Client: A tryptophan on one of the target's helices sits among the residues my binder faces. The target is a PLAT domain-containing protein from Burkholderiaceae.

Target sequence: MKKEARDLLGDLINGRLSPEEAEAVYDWYMDNLTVDDPPVTDMLGFSKKEWTAYAHGAEFQDVANWRAHGWPDTCFVCGKPIVSDNFGWLAREHEGRMQLKHVMCPKK

My starting 69-residue minibinder: SRAFRRRLRDLQKLIRHFESLTAKTPEKAAELARFKQAVADVGDDDDELARIFDGLLEAMEPYFFPPGQ

Modelled complex:
Amino acid sequence: MKKEARDLLGDLINGRLSPEEAEAVYDWYMDNLTVDDPPVTDMLGFSKKEWTAYAHGAEFQDVANWRAHGWPDTCFVCGKPIVSDNFGWLAREHEGRMQLKHVMCPKK
Amino acid sequence: SRAFRRRLRDLQKLIRHFESLTAKTPEKAAELARFKQAVADVGDDDDELARIFDGLLEAMEPYFFPPGQ
């Protein structure tokens, strides 16, 4: 399959791909990485924080929701700020929804 | 869990990719080998896996998210 740049989350949001199809596209790209490829964010249309969130445990639907409506900005463990453009956080389900916590904060 | 297995699988793919990117950079290759060993030792500790993943992404940021903007 030829690698072509695309907006994977945009395709999901607009209904051009189902969630299962979006995951299959992502998996194919990850299975076919080469040293000559552009960064995965360029090829799939993710921002750094969007890809990072998925890699840390969010689902594409969570990330699409955050793109559309705003990102979480606090840790559900300690209540202190999270700057999602930085590292040091991960995504976990808490109280029935995907939220962010610091990597160093204990599991709740 | 299913999410843990996904993260582990993706982390292993990224480590192989970064091994290719750092093949001529002995210091980064050594750093990557430490992350690879940490993944091998993680067992089923999801929070530790996530900490390893976060550290790897930060350490390899220029290779994965190259500066340019």

Consultant: That is target Trp51, and the binder meets the surface around it with helices 1 and 3 and a closing loop. Every structure and outcome here is a model's prediction, untested by experiment.

Client: Binder Arg6, in helix 1, touches target Tyr54, Glu59 and the Ala58 backbone. Does the p.Arg6Lys mutant hold on as well as before?

Consultant: Yes, about as well, by prediction. Lysine pairs with target Glu23 and Asp27 and hydrogen-bonds to Tyr54, apparently trading one set of polar partners for another. The start remains the running best.

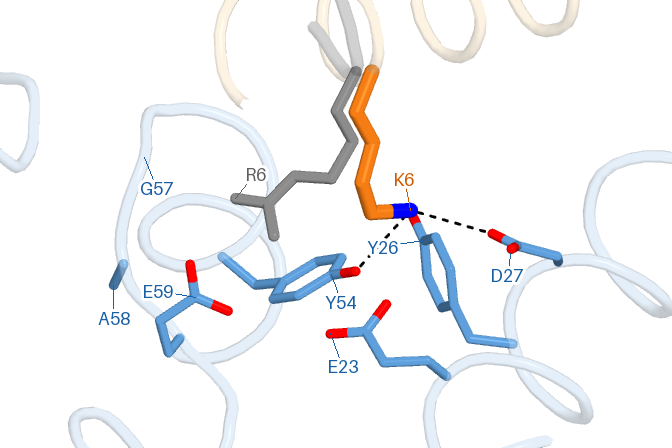
Mutation p.Arg6Lys, with the old side chain gray, the new one orange, and target residues including Glu23, Asp27 and Tyr54 blue. These views use one predicted model apiece and draw its polar contacts as dashes; some don't hold up in repeat predictions, and the text doesn't count them.

Client: Binder Phe65, in the closing loop, rests against target Thr41, Lys48 and Trp51. I need something at least as good as the running best. Does p.Phe65Ser clear that bar?

Consultant: No, it is predicted to fall short. Serine makes no lasting contact, probably being too small and polar to cover that patch.

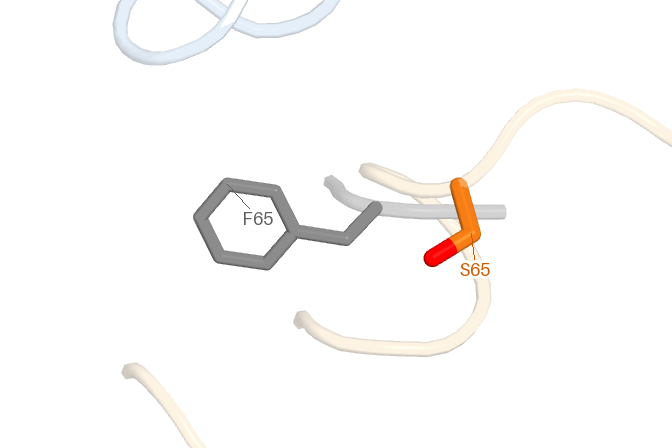
Mutation p.Phe65Ser, with the old binder laid onto the new pose.

Client: Binder His17, in helix 1, lies against target Leu33 and Thr34. Does p.His17Asn impair binding?

Consultant: No, modelled binding is left intact. Asparagine only grazes those residues and target Val35, suggesting that the ring's packing adds little here. Histidine stays.

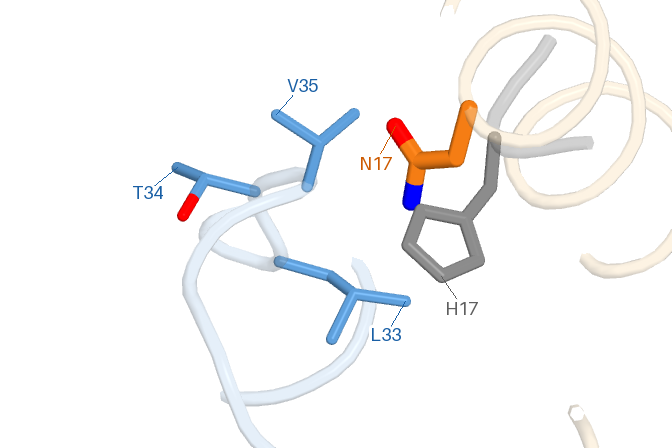
Mutation p.His17Asn beside target Leu33, Thr34 and Val35.

Client: Binder Leu57, in helix 3, contacts target Trp51 and Phe87. How does predicted affinity change with p.Leu57Tyr?

Consultant: Predicted affinity holds steady. Tyrosine keeps target Trp51 and exchanges Phe87 for Lys48, seemingly an even trade, so it is not carried forward.

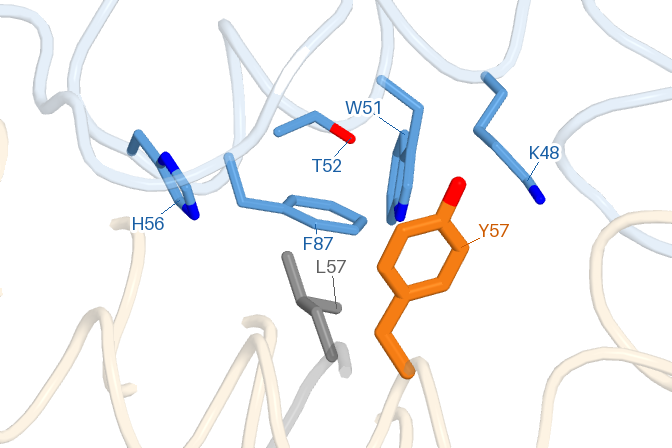
Mutation p.Leu57Tyr among target Lys48, Trp51 and Phe87.

Client: Binder Leu21, in helix 1, touches target Val35. Would you estimate that p.Leu21Val strengthens, weakens or preserves binding?

Consultant: Preserves it, by this prediction. Valine reaches the same residue, so a smaller hydrophobic side chain appears sufficient. The running best is unchanged.

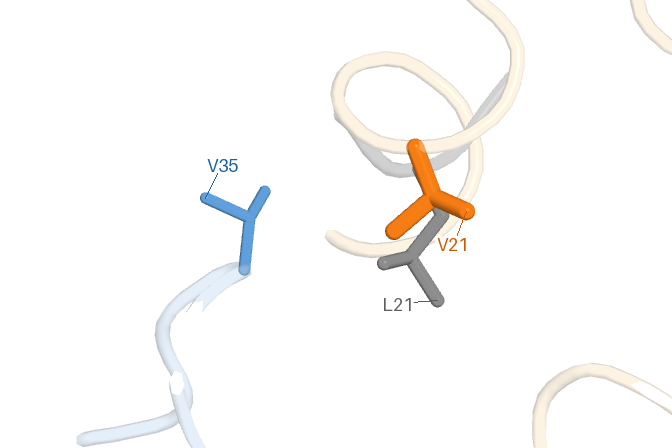
Mutation p.Leu21Val next to target Val35.

Client: Binder Asp54, in helix 3, hydrogen-bonds to the target's Gly88 backbone and touches Val103. Does p.Asp54Pro hold on as well?

Consultant: No, it is predicted to hold on far less well. No reliable bound arrangement emerges, so new contacts are unknown. Proline cannot make that hydrogen bond and may also distort the helix.

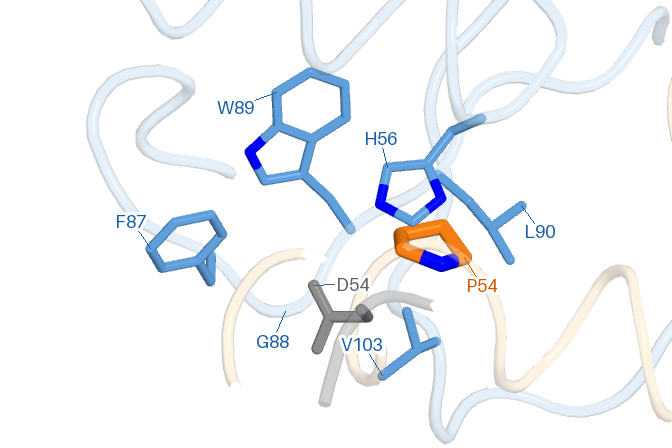
Mutant p.Asp54Pro laid onto the earlier pose, near target His56, Gly88 and Val103.

Client: Binder Leu14, in helix 1, sits against target Met30 and Trp51. Does p.Leu14Ile at least match the running best?

Consultant: Yes, and it surpasses it in the predictions. Isoleucine touches target Trp51 and Ala55, while binder His17 gains a hydrogen bond to the target's Val40 backbone. The different branching may seat the helix better. This becomes the running best.

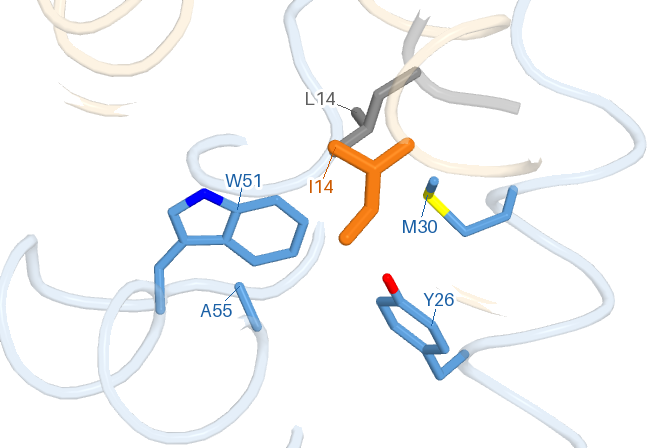
Mutation p.Leu14Ile among target Met30, Trp51 and Ala55.

Client: Binder Glu58, in helix 3, leans on target Phe87. Does p.Glu58Tyr impair binding?

Consultant: Yes, computed binding is impaired. Tyrosine still touches Phe87, so the local contact does not explain it. Losses elsewhere, including binder Ile14 against target Ala55, may contribute.

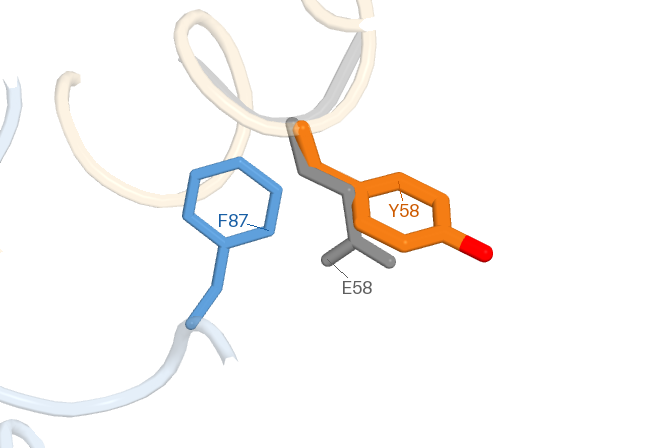
Mutation p.Glu58Tyr beside target Phe87.

Client: Binder Asp46, in helix 3, forms a salt bridge with target Arg92. Describe the effect of p.Asp46Leu.

Consultant: Predicted affinity falls sharply, and the binder cannot be placed with confidence. The likely cost is putting a greasy side chain where an acid complemented a positive patch.

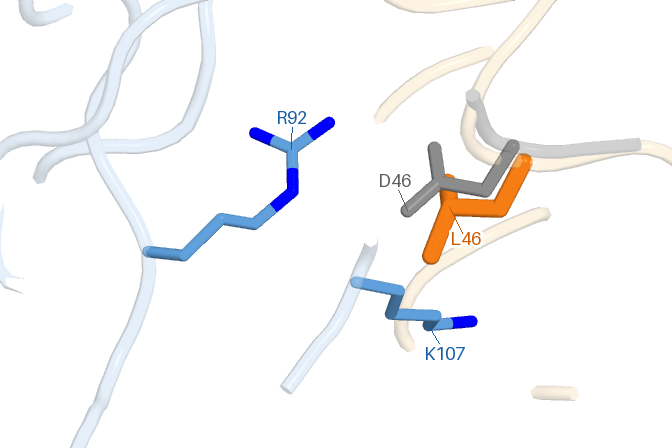
Mutant p.Asp46Leu laid onto the earlier pose, near target Arg92 and Lys107.

Client: Binder Thr25, in a loop, has no persistent target contact. What is your estimate for p.Thr25Ile?

Consultant: It weakens binding, by this prediction. Isoleucine makes no lasting contact either. Some helix 1 contacts rearrange, but they offer no clear explanation.

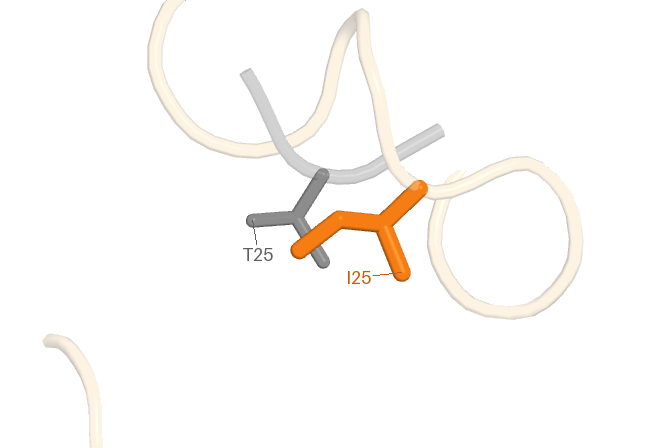
Mutation p.Thr25Ile, with no target residue close enough to draw.

Client: In the running best, binder Asp54 hydrogen-bonds to target His56 as well as the Gly88 backbone, and touches Val103. Does p.Asp54Asn hold on as well?

Consultant: No, its modelled hold is weaker. Asparagine keeps target Gly88 and Val103 but loses His56. Since its shape is so similar, the carboxylate itself seems to matter.

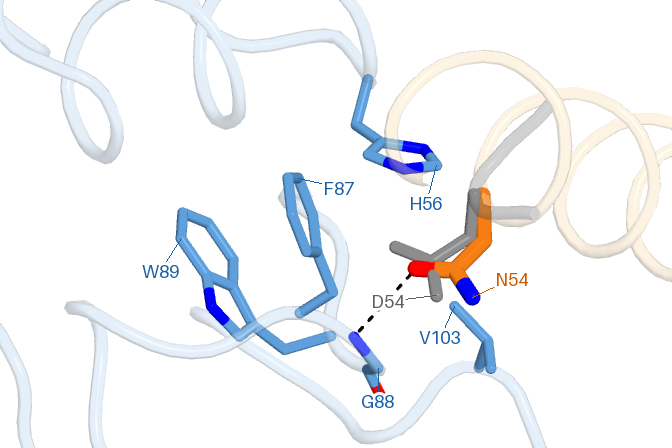
Mutation p.Asp54Asn near target His56, Gly88 and Val103.

Client: Mutation p.Asp54Ala replaces that same aspartate, with the same partners. Does it reach the standard of the running best?

Consultant: No, it is predicted to fall far short. Alanine merely touches target His56, with no hydrogen bonds. Taken with proline and asparagine, this suggests that the bond to target Gly88 is especially valuable.

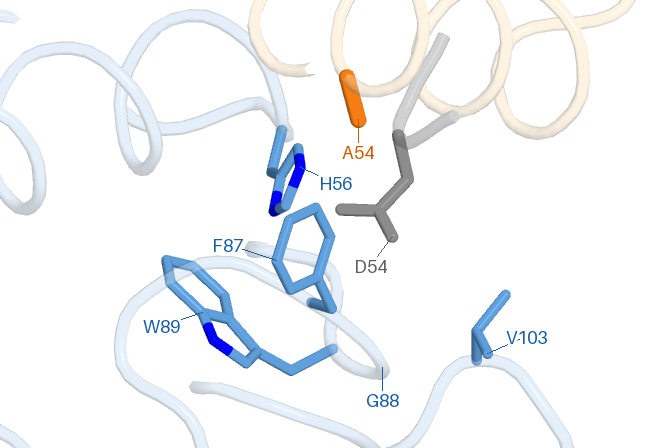
Mutation p.Asp54Ala near target His56, Gly88 and Val103.

Client: Binder Asp10, in helix 1, only brushes target Tyr54. Does p.Asp10Arg impair binding?

Consultant: No, it greatly improves predicted binding. Arginine lies along target Tyr54 and hydrogen-bonds to it, bonds to the backbones of Tyr54 and Ala58, and forms a salt bridge with Glu59. Its reach and positive charge probably suit this acidic area. It joins Ile14 in the running best.

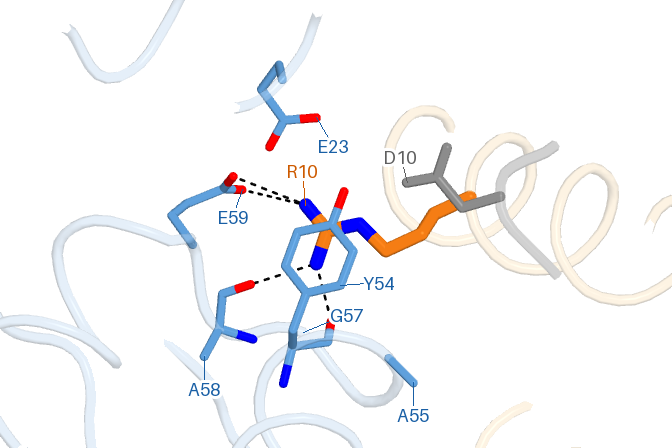
Mutation p.Asp10Arg among target Tyr54, Ala58 and Glu59.

Client: Binder Phe53, in helix 3, contacts target Ala55 and His56. What happens to predicted affinity with p.Phe53Thr?

Consultant: Predicted affinity rises. Threonine keeps both partners, while binder Asp54 settles against target His56 and binder Leu57 against target Thr52. Less bulk may let these neighbours approach more closely. The mutation is carried forward.

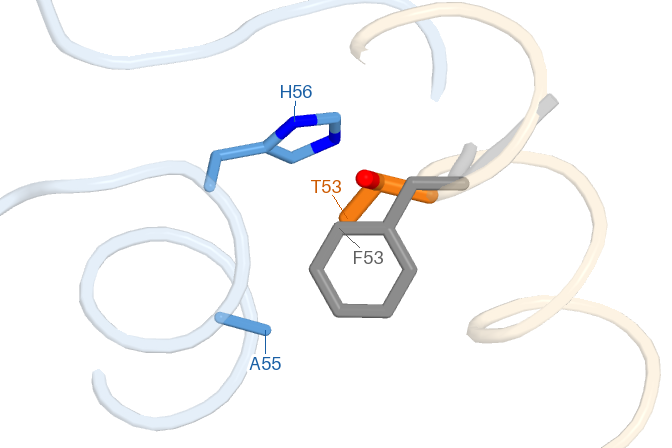
Mutation p.Phe53Thr beside target Ala55 and His56.

Client: Binder Phe18, in helix 1, makes no sustained contact with the target. Does p.Phe18Leu strengthen, weaken or preserve binding?

Consultant: Strengthens it, by the computed estimate, so it enters the running best. Leucine has no regular target partner either, but binder Asp47 gains a hydrogen bond to the target's Lys107 backbone. The effect is presumably indirect, perhaps through the binder's internal packing.

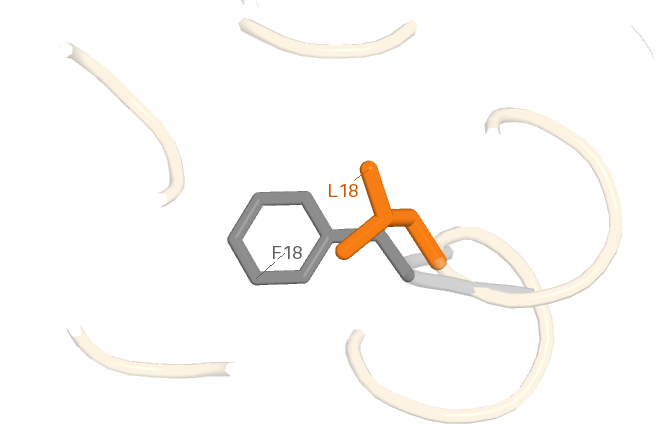
Mutation p.Phe18Leu, with no target residue close enough to draw.

Client: Binder Lys13, in helix 1, lies against target Met30 and pairs with Asp27 and Asp31. Does p.Lys13Ile keep as good a hold?

Consultant: No, its predicted hold is far weaker, and no trustworthy complex emerges. Isoleucine has no charge to offer those aspartates, which is the likely reason.

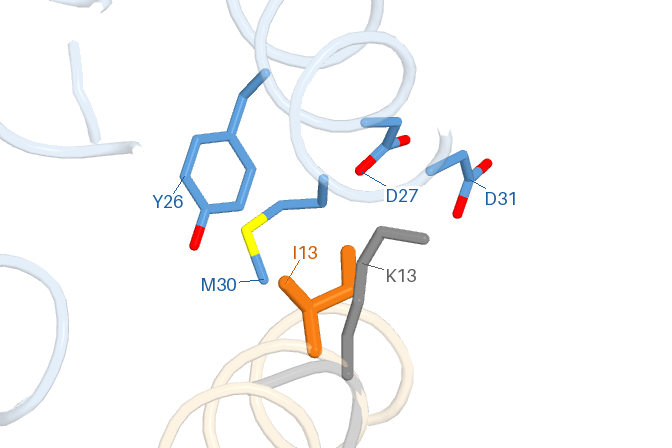
Mutant p.Lys13Ile near target Asp27, Met30 and Asp31.

Client: Binder His17 now touches target Met30 and hydrogen-bonds to its backbone. Is p.His17Arg at least as good as the running best?

Consultant: Yes, it is expected to match it. Arginine touches target Met30 and Leu33 and bonds to the Leu33 and Thr34 backbones. As with asparagine, the position seems tolerant of different polar side chains. Histidine is retained.

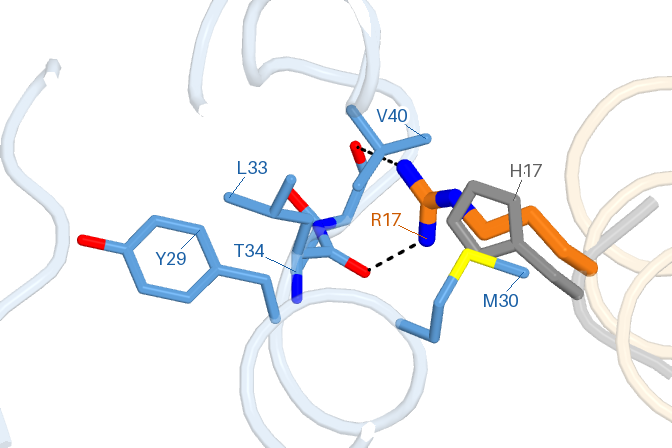
Mutation p.His17Arg beside target Met30, Leu33 and Thr34.

Client: Binder Asp46 still pairs with target Arg92. Does p.Asp46Glu impair binding?

Consultant: No, predicted binding is about the same. Glutamate pairs with target Lys107 instead. Set beside the leucine mutant, this suggests that negative charge matters more than the particular partner. Aspartate stays.

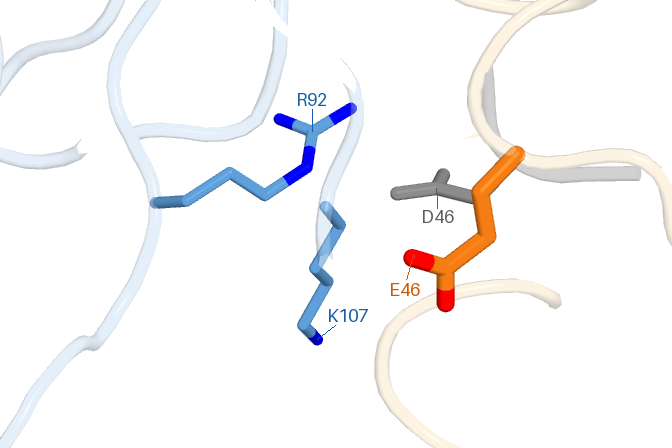
Mutation p.Asp46Glu near target Arg92 and Lys107.

Client: Which design is best overall?

Consultant: The one carrying p.Asp10Arg, p.Leu14Ile, p.Phe18Leu and p.Phe53Thr. It is predicted to bind far better than the start, with a confidently modelled interface.

Its sequence: SRAFRRRLRRLQKIIRHLESLTAKTPEKAAELARFKQAVADVGDDDDELARITDGLLEAMEPYFFPPGQ

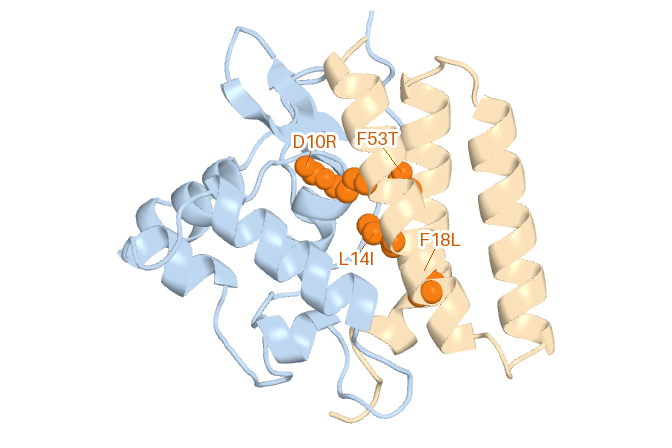
The whole final complex, with the target pale blue, the binder pale orange, and side chains that differ from the start as orange spheres.

Client: So what does this target want from a binder?

Consultant: The predictions favor long, positive side chains on binder helix 1: Arg10 for target Glu59 and the nearby backbone, and Lys13 for target Asp27 and Asp31. On helix 3 they favor an acid at position 46, facing target Arg92 or Lys107, and aspartate at 54, bonding to the target's Gly88 backbone.

Around target Trp51 they favor hydrophobic cover from binder Ile14 and Phe65. Bigger is not always better, since threonine at binder position 53 and leucine at 18 both outrank phenylalanine. Binder positions 6, 17, 21 and 57 tolerate the alternatives tried.

On the binder, the predictions argue against swapping the charges at 13 or 46 for hydrophobic side chains, replacing Asp54 even with asparagine, shrinking Phe65 to serine, or placing tyrosine at 58 or isoleucine at 25.